How does a binder grip a patch of β-strands and loops where greasy side chains lie among serines and charges of both signs? That is the problem this site on a SPOR domain-containing protein poses for a nanobody. All structures and binding changes here are computed predictions, not measurements.

Target sequence: MLIRSQNKEVLVAFESLPNIEVSGRVISARRDMGWCCLLGEYSTKAKAMKVLDMIQEAYEEYKITCTFLTGFTGHRAIVESNDIQVNGFKELVKSFKKNMVFQMPEDSEVEA

Starting nanobody: EVQLVESGGGLVQAGGSLRLSCVASGIPLSNFYMAWYRQPPGNERDWVATIFDGRTNYADSVKGRFTVSRDNAKNTLYLQMNSLEPEDTATYYCWDLFYNIWGQGTLVTVSS

Computed backbone of the complex, before any changes:
Amino acid sequence: MLIRSQNKEVLVAFESLPNIEVSGRVISARRDMGWCCLLGEYSTKAKAMKVLDMIQEAYEEYKITCTFLTGFTGHRAIVESNDIQVNGFKELVKSFKKNMVFQMPEDSEVEA
Amino acid sequence: EVQLVESGGGLVQAGGSLRLSCVASGIPLSNFYMAWYRQPPGNERDWVATIFDGRTNYADSVKGRFTVSRDNAKNTLYLQMNSLEPEDTATYYCWDLFYNIWGQGTLVTVSS
């Protein structure tokens, strides 16, 4: 899963990050002492914590979808169907595209 | 040793002005996200002002009265505080997100 920063200027791979953390009102990612990325800034710590939960939920959904599409079950479902699976596959691809990139929300989009 | 050192705090009458300085030592001052926080007596640290990539943001309670600036040649972050109010009484801390370090703080007391 990719994460796009709130200002839209940075795109990071979630799986390459050892942590994503809330510090006060900001969410940042670190890989080592020489690299830090600001993912988002929020008006309150409560909003920043809510966005951290949203990242977790997005990753869970991404992993389930990815496992299904690349797993034995997803391959079998696609191969063994005709018109119904063609439509089901299109919906699955749409869901996967939605889950490939998590856009850090604007402060006004967060209720906490 | 890497550290931030705040200075310029003191006792001032309401309506007065102070300029706080935050000097980085052992490292160059980052061009990354830096902020001023304050801790009123008996309360938690509250966000005051942010500077990131030439942009500044302020808490509503200080907007129009406080100005944050950065001078990389002097390795110093500044907070210009004007029209000080008794509610501004706090220990002021500078924070550098890149290094994830805090200064020791400088006390500002605003008397009526």

Numbering runs sequentially along each chain, not by an antibody scheme. Initially, the binder's Phe32 and Tyr33 (CDR1), Phe52 (CDR2), and Trp95, Leu97 and Phe98 (CDR3) cover the area around the target's Val26, Cys36 and Leu38. Framework Trp47 rests against target Arg25.

## Design 1: positions 55, 97 and 98

With asparagine in place of Arg55, tryptophan in place of Leu97 and glutamine in place of Phe98, predicted binding is worse than the starting design's. Arg55, in CDR2, has no steady partner, whereas both CDR3 residues touch the target, making them likelier causes. No reliable pose emerges, and the mutations are dropped.

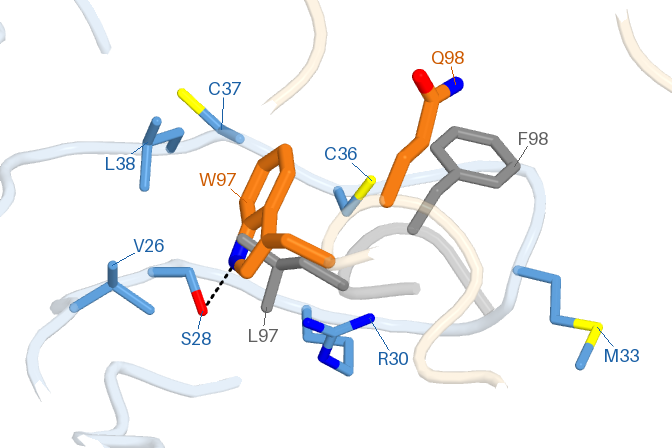
Tryptophan in place of Leu97 and glutamine in place of Phe98 (old gray, new orange), near target Val26, Arg30 and Cys36 (blue). Dashes in these pictures mark polar contacts in a single prediction; the discussion ignores those that don't recur across predictions.

## Design 2: positions 50, 97 and 100

Arginine in place of Thr50, phenylalanine in place of Leu97 and lysine in place of Asn100 have a positive predicted effect on binding. In CDR2, Arg50 forms a salt bridge with target Glu41, which threonine only grazes. Phe97 loses leucine's backbone hydrogen bond to target Arg30 but spreads beyond Val26 and Ser28 onto Cys36, Cys37 and Leu38. In CDR3, Lys100 meets target Ser23 and hydrogen-bonds to Ser28, though close to the likewise positive Arg30.

The binder's Phe98 and Tyr99 also reach target Met33, while its Phe32 leaves target Cys36. No single mutation can take the credit, and all three carry forward in the best design so far.

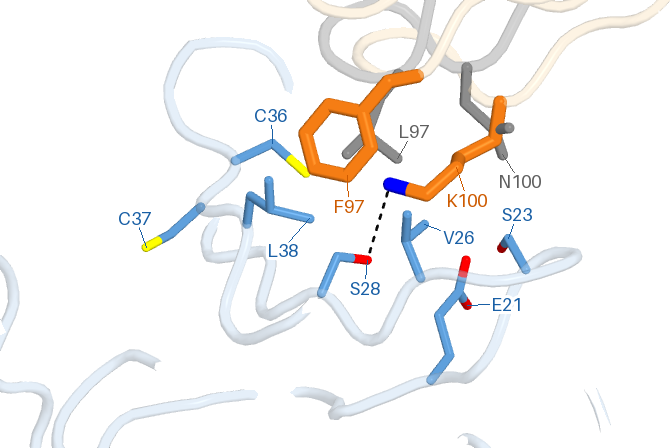
Phenylalanine in place of Leu97 and lysine in place of Asn100, near target Ser23, Val26, Ser28 and Leu38.

## Design 3: position 33

With aspartate in place of Tyr33, modelled affinity sinks far below that of the best design so far. Tyrosine lies against target Val26 and Leu38 and hydrogen-bonds to Glu41. The variant's pose is uncertain, but aspartate plausibly loses that packing and repels the glutamate.

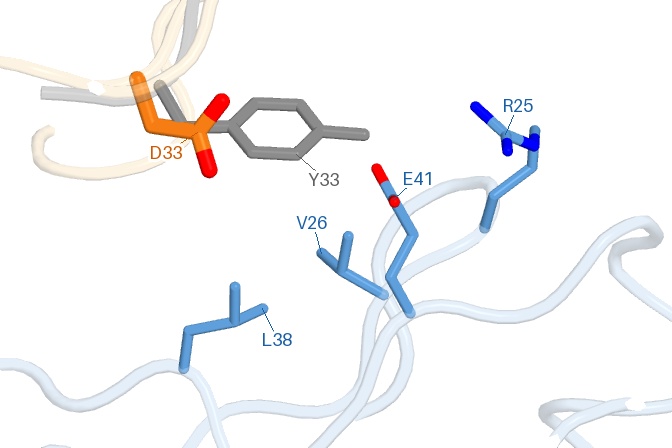
Aspartate in place of Tyr33, overlaid on the earlier pose beside target Val26, Leu38 and Glu41.

## Design 4: position 98

The model says leucine in place of Phe98 weakens the interface. The backbone hydrogen bond to target Arg30 survives, but the ring's packing along target Met33, Gly34, Trp35 and Cys36 disappears. Being hydrophobic is apparently not enough here.

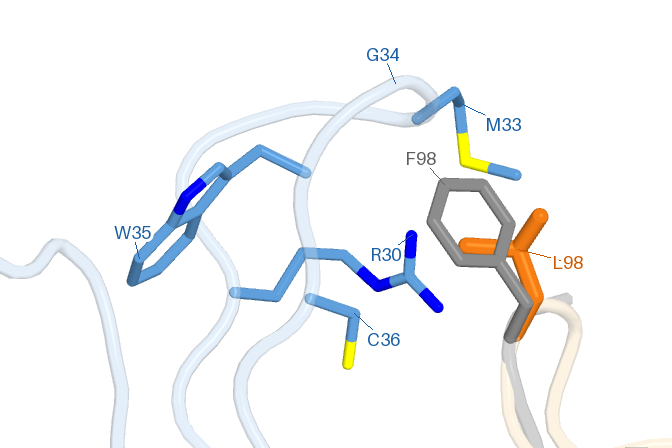
Leucine in place of Phe98, near target Arg30 and Met33 through Cys36.

## Design 5: position 98

With glutamine in place of Phe98, the binder is expected to bind much less tightly. It cannot be placed with confidence, and a flexible polar amide is probably a poor substitute for the ring along target Met33 through Cys36.

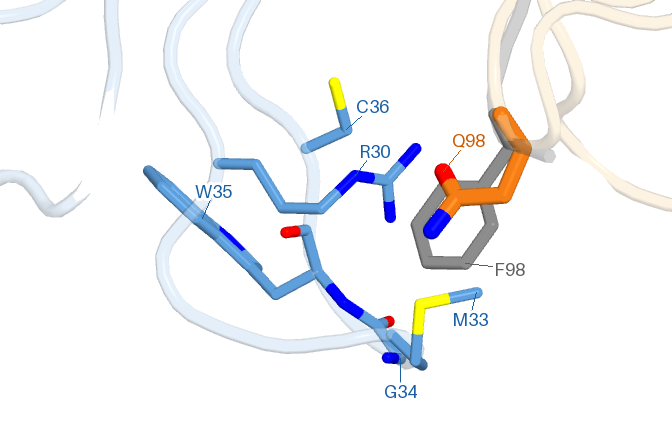
Glutamine in place of Phe98, near target Met33, Trp35 and Cys36.

## Design 6: position 57

With leucine in place of Asn57, predicted binding is better than that of the best design so far. Either side chain at this CDR2 position only brushes target Arg25, and leucine also grazes Glu41, so the contacts do not explain the gain. Leu57 is kept.

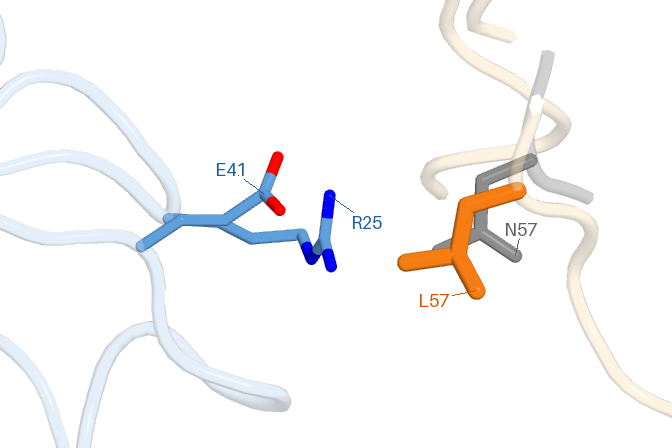
Leucine in place of Asn57, near target Arg25 and Glu41.

## Design 7: position 97

The computed effect of valine in place of Phe97 is strongly negative. Valine regains the backbone hydrogen bond to target Arg30 but seems too short to cover the strands. The binder's Phe32 returns to target Cys36 through Leu38, evidently without compensating, while neighbouring CDR3 residues lose their hold on target Met33 and Ser23.

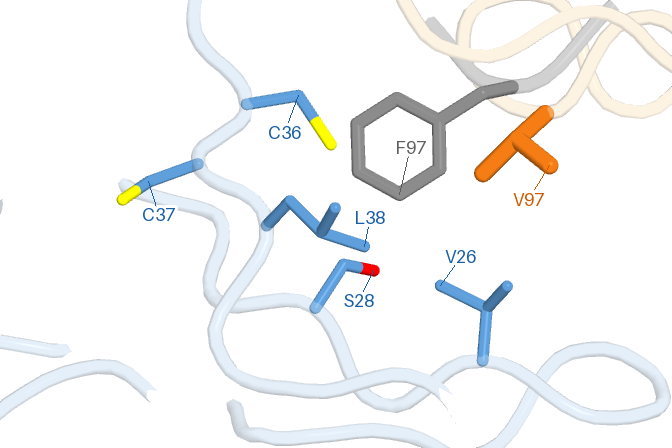
Valine in place of Phe97, near target Val26, Ser28 and Leu38.

## Design 8: position 98

With leucine in place of Phe98, now alongside Leu57, predicted affinity falls far below that of the best design so far. Leucine keeps the backbone bond to target Arg30 but rests only on Trp35, and binder Tyr99 loses target Met33. Reduced coverage again seems responsible.

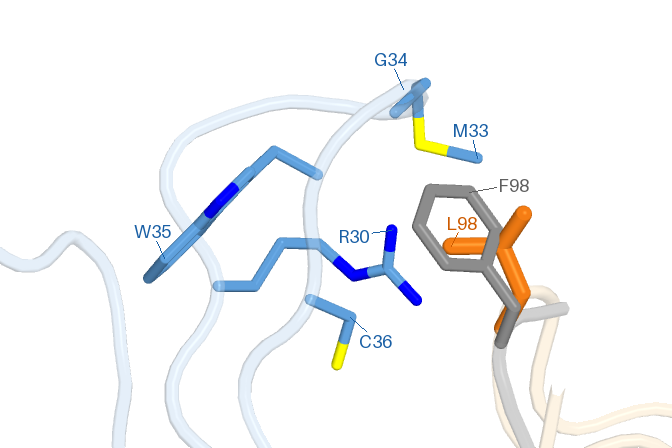
Leucine in place of Phe98, near target Arg30, Met33 and Trp35.

## Design 9: positions 52, 97 and 98

In the model, glutamate in place of Phe52, tryptophan in place of Phe97 and isoleucine in place of Phe98 greatly weaken the interface. A charge replaces a ring on target Leu38, and both CDR3 side chains change shape. No dependable pose results, and the effects cannot be separated.

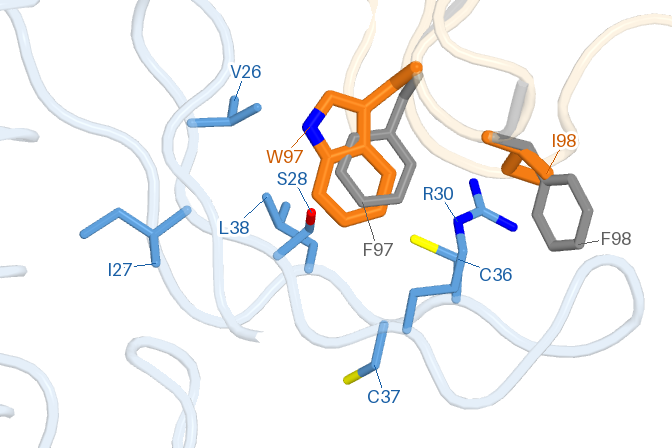
Tryptophan in place of Phe97 and isoleucine in place of Phe98, overlaid on the earlier pose beside target Val26, Arg30 and Cys36.

## Design 10: position 97

With arginine in place of Phe97, much looser binding is expected. The binder's placement is unresolved, but burying a charge where the ring meets target Val26 and Leu38 would likely be costly.

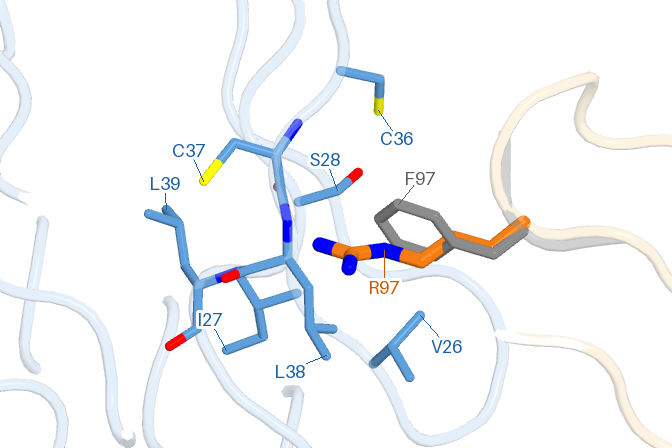
Arginine in place of Phe97, overlaid on the earlier pose beside target Val26 and Leu38.

## Design 11: position 50

With lysine in place of Arg50, predicted binding is far worse than that of the best design so far. The charge is preserved, yet no convincing pose remains. The salt bridge to target Glu41 may need arginine's reach and its flat, forked hydrogen-bonding group.

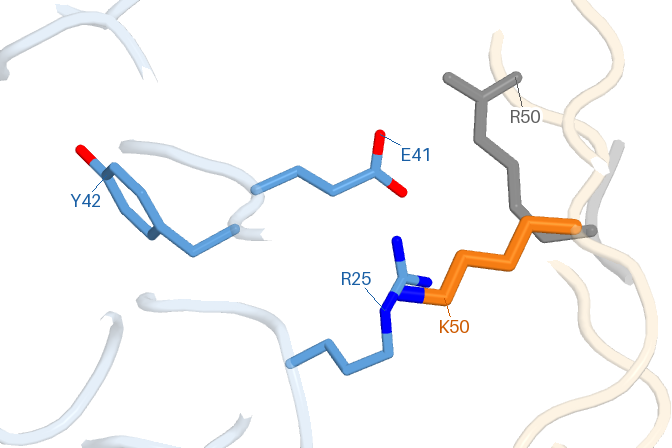
Lysine in place of Arg50, overlaid on the earlier pose beside target Arg25, Glu41 and Tyr42.

## Design 12: position 98

Aspartate in place of Phe98 has a large negative effect on modelled binding. Its contacts are uncertain, but a short, strongly hydrated carboxylate seems unable to replace the ring's surface against target Met33 through Cys36.

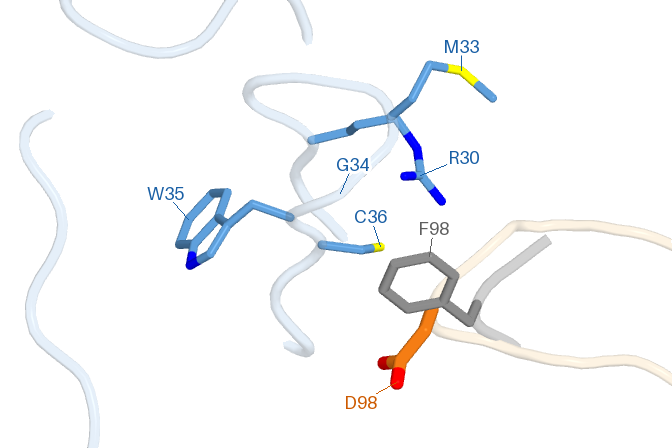
Aspartate in place of Phe98, near target Arg30, Met33 and Cys36.

## Design 13: position 95

With glutamate in place of Trp95, computed affinity drops far below that of the best design so far. Tryptophan's broad indole covers target Ser23 and Val26. The variant has no trustworthy pose, perhaps because it trades that cover for a charge beside a nonpolar side chain.

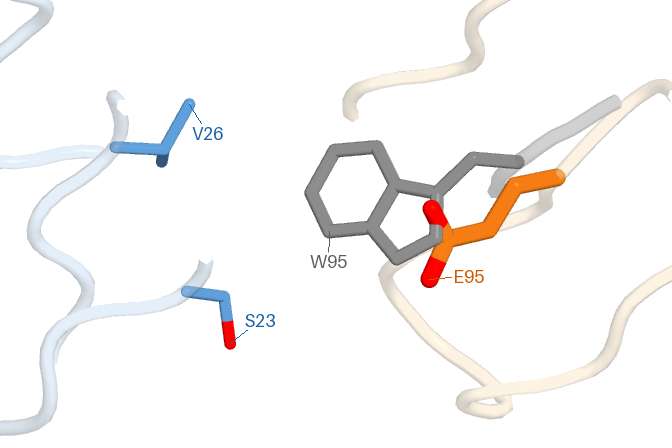
Glutamate in place of Trp95, near target Ser23 and Val26.

## Design 14: position 97

The model says serine in place of Phe97 weakens the interface severely. No clear binding geometry emerges. A small hydroxyl side chain presumably leaves the target's patch around Val26 and Leu38 uncovered.

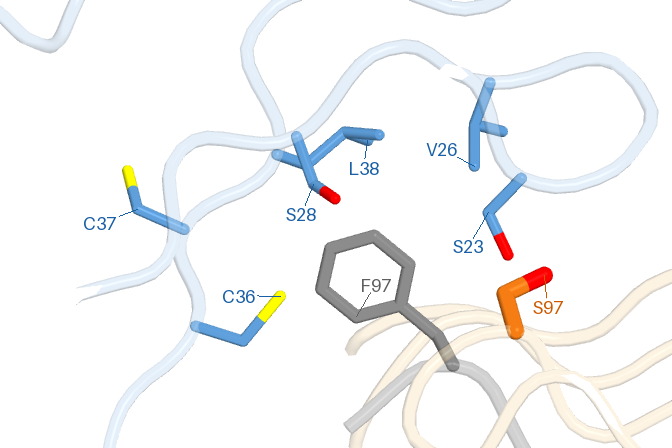
Serine in place of Phe97, near target Val26, Cys36 and Leu38.

## Design 15: position 97

With leucine in place of Phe97, restoring the original residue, the binder is expected to bind less tightly. Leucine recovers the backbone bond to target Arg30, but its packing shrinks to Val26. As with valine, binder Phe32 returns to the strand while CDR3 loses target Met33 and Ser23. This reversal isolates a contribution from Phe97, probably through wider coverage and positioning of its loop.

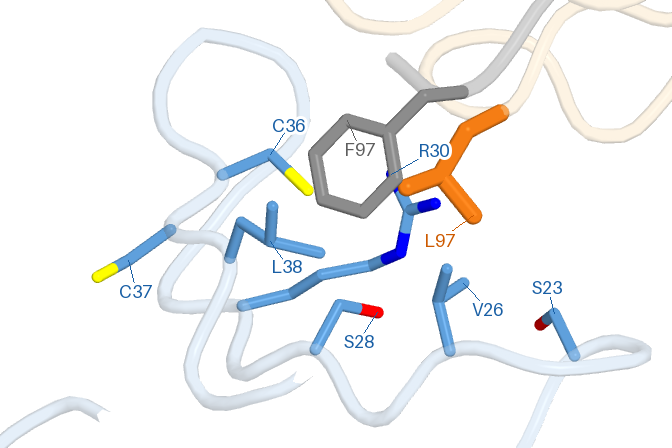
Leucine in place of Phe97, near target Val26, Arg30 and Leu38.

## Design 16: positions 52, 98 and 100

With isoleucine in place of Phe52, serine in place of Phe98 and tyrosine in place of Lys100, predicted binding is much worse than that of the best design so far. The pose is undetermined. Losing Phe98 could suffice, judging from the single mutations, though the old contacts with target Leu38, Ser23 and Ser28 are also at stake.

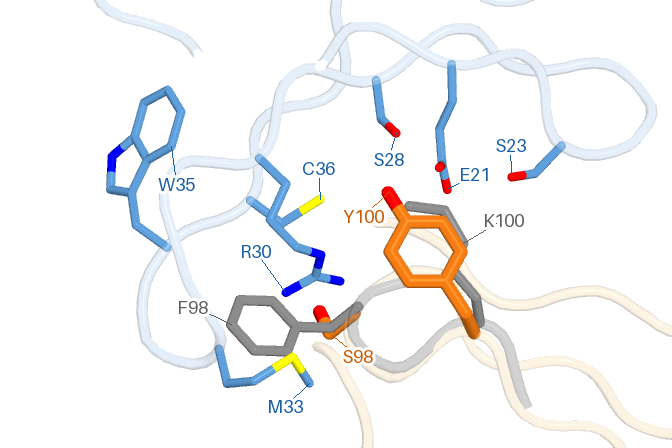
Tyrosine in place of Lys100 and serine in place of Phe98, overlaid on the earlier pose beside target Ser23, Ser28 and Trp35.

## Design 17: positions 33, 50 and 57

Tryptophan in place of Tyr33, isoleucine in place of Arg50 and methionine in place of Leu57 have a sharply negative predicted effect. The complex cannot be modelled reliably. Replacing both the hydrogen-bond and salt-bridge partners of target Glu41 is a plausible cause, but no mutation is isolated.

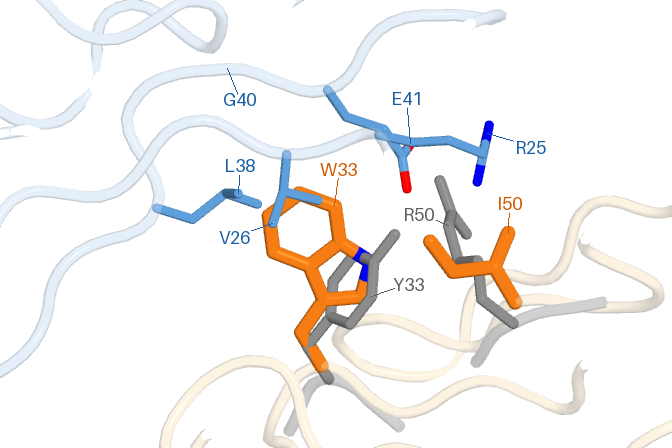
Tryptophan in place of Tyr33 and isoleucine in place of Arg50, overlaid on the earlier pose beside target Val26, Leu38 and Glu41.

## Design 18: position 32

With asparagine in place of Phe32, predicted affinity rises above that of the best design so far. By now this CDR1 ring makes no lasting contact with the target, and neither does asparagine, so contacts leave the gain unexplained. Asn32 is kept.

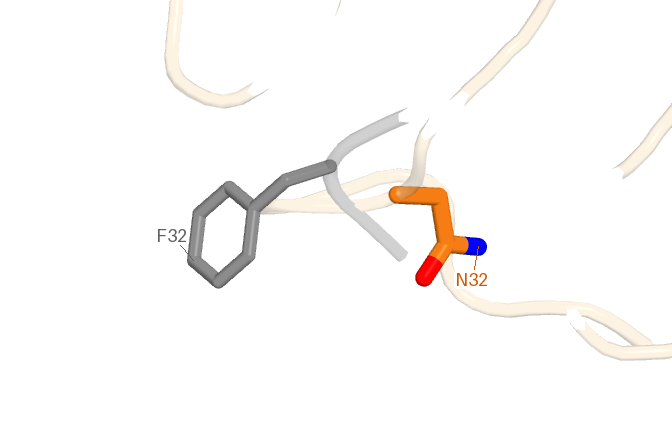
Asparagine in place of Phe32, with no target residue close enough to draw.

## What this target wants

Design 18 is the best overall, carrying Asn32, Arg50, Leu57, Phe97 and Lys100. It is predicted to bind far better than the start, with moderate confidence in its interface.

Final sequence: EVQLVESGGGLVQAGGSLRLSCVASGIPLSNNYMAWYRQPPGNERDWVARIFDGRTLYADSVKGRFTVSRDNAKNTLYLQMNSLEPEDTATYYCWDFFYKIWGQGTLVTVSS

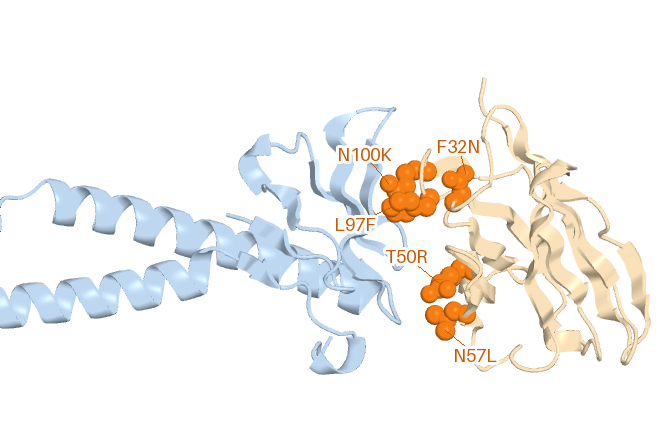
The final complex, with the target pale blue, the binder pale orange and side chains changed from the start as orange spheres.

The predictions favor an aromatic CDR3: Trp95 over target Ser23 and Val26, Phe97 across the strands bearing Val26 and Leu38, and Phe98 along Met33 through Cys36. They also favor meeting target Glu41 with a hydrogen bond from binder Tyr33 and a salt bridge from Arg50. The binder's Trp47, Phe52, Tyr99 and Lys100 add contacts whose separate value is untested, while Leu57 and Asn32 help without an evident contact explanation.

The changes to avoid, according to the model, are smaller aliphatic, polar or charged residues at binder positions 97 and 98, acids at 33 and 95, and even lysine at 50. Shape and reach appear to matter here beyond a simple match of charge or hydrophobicity.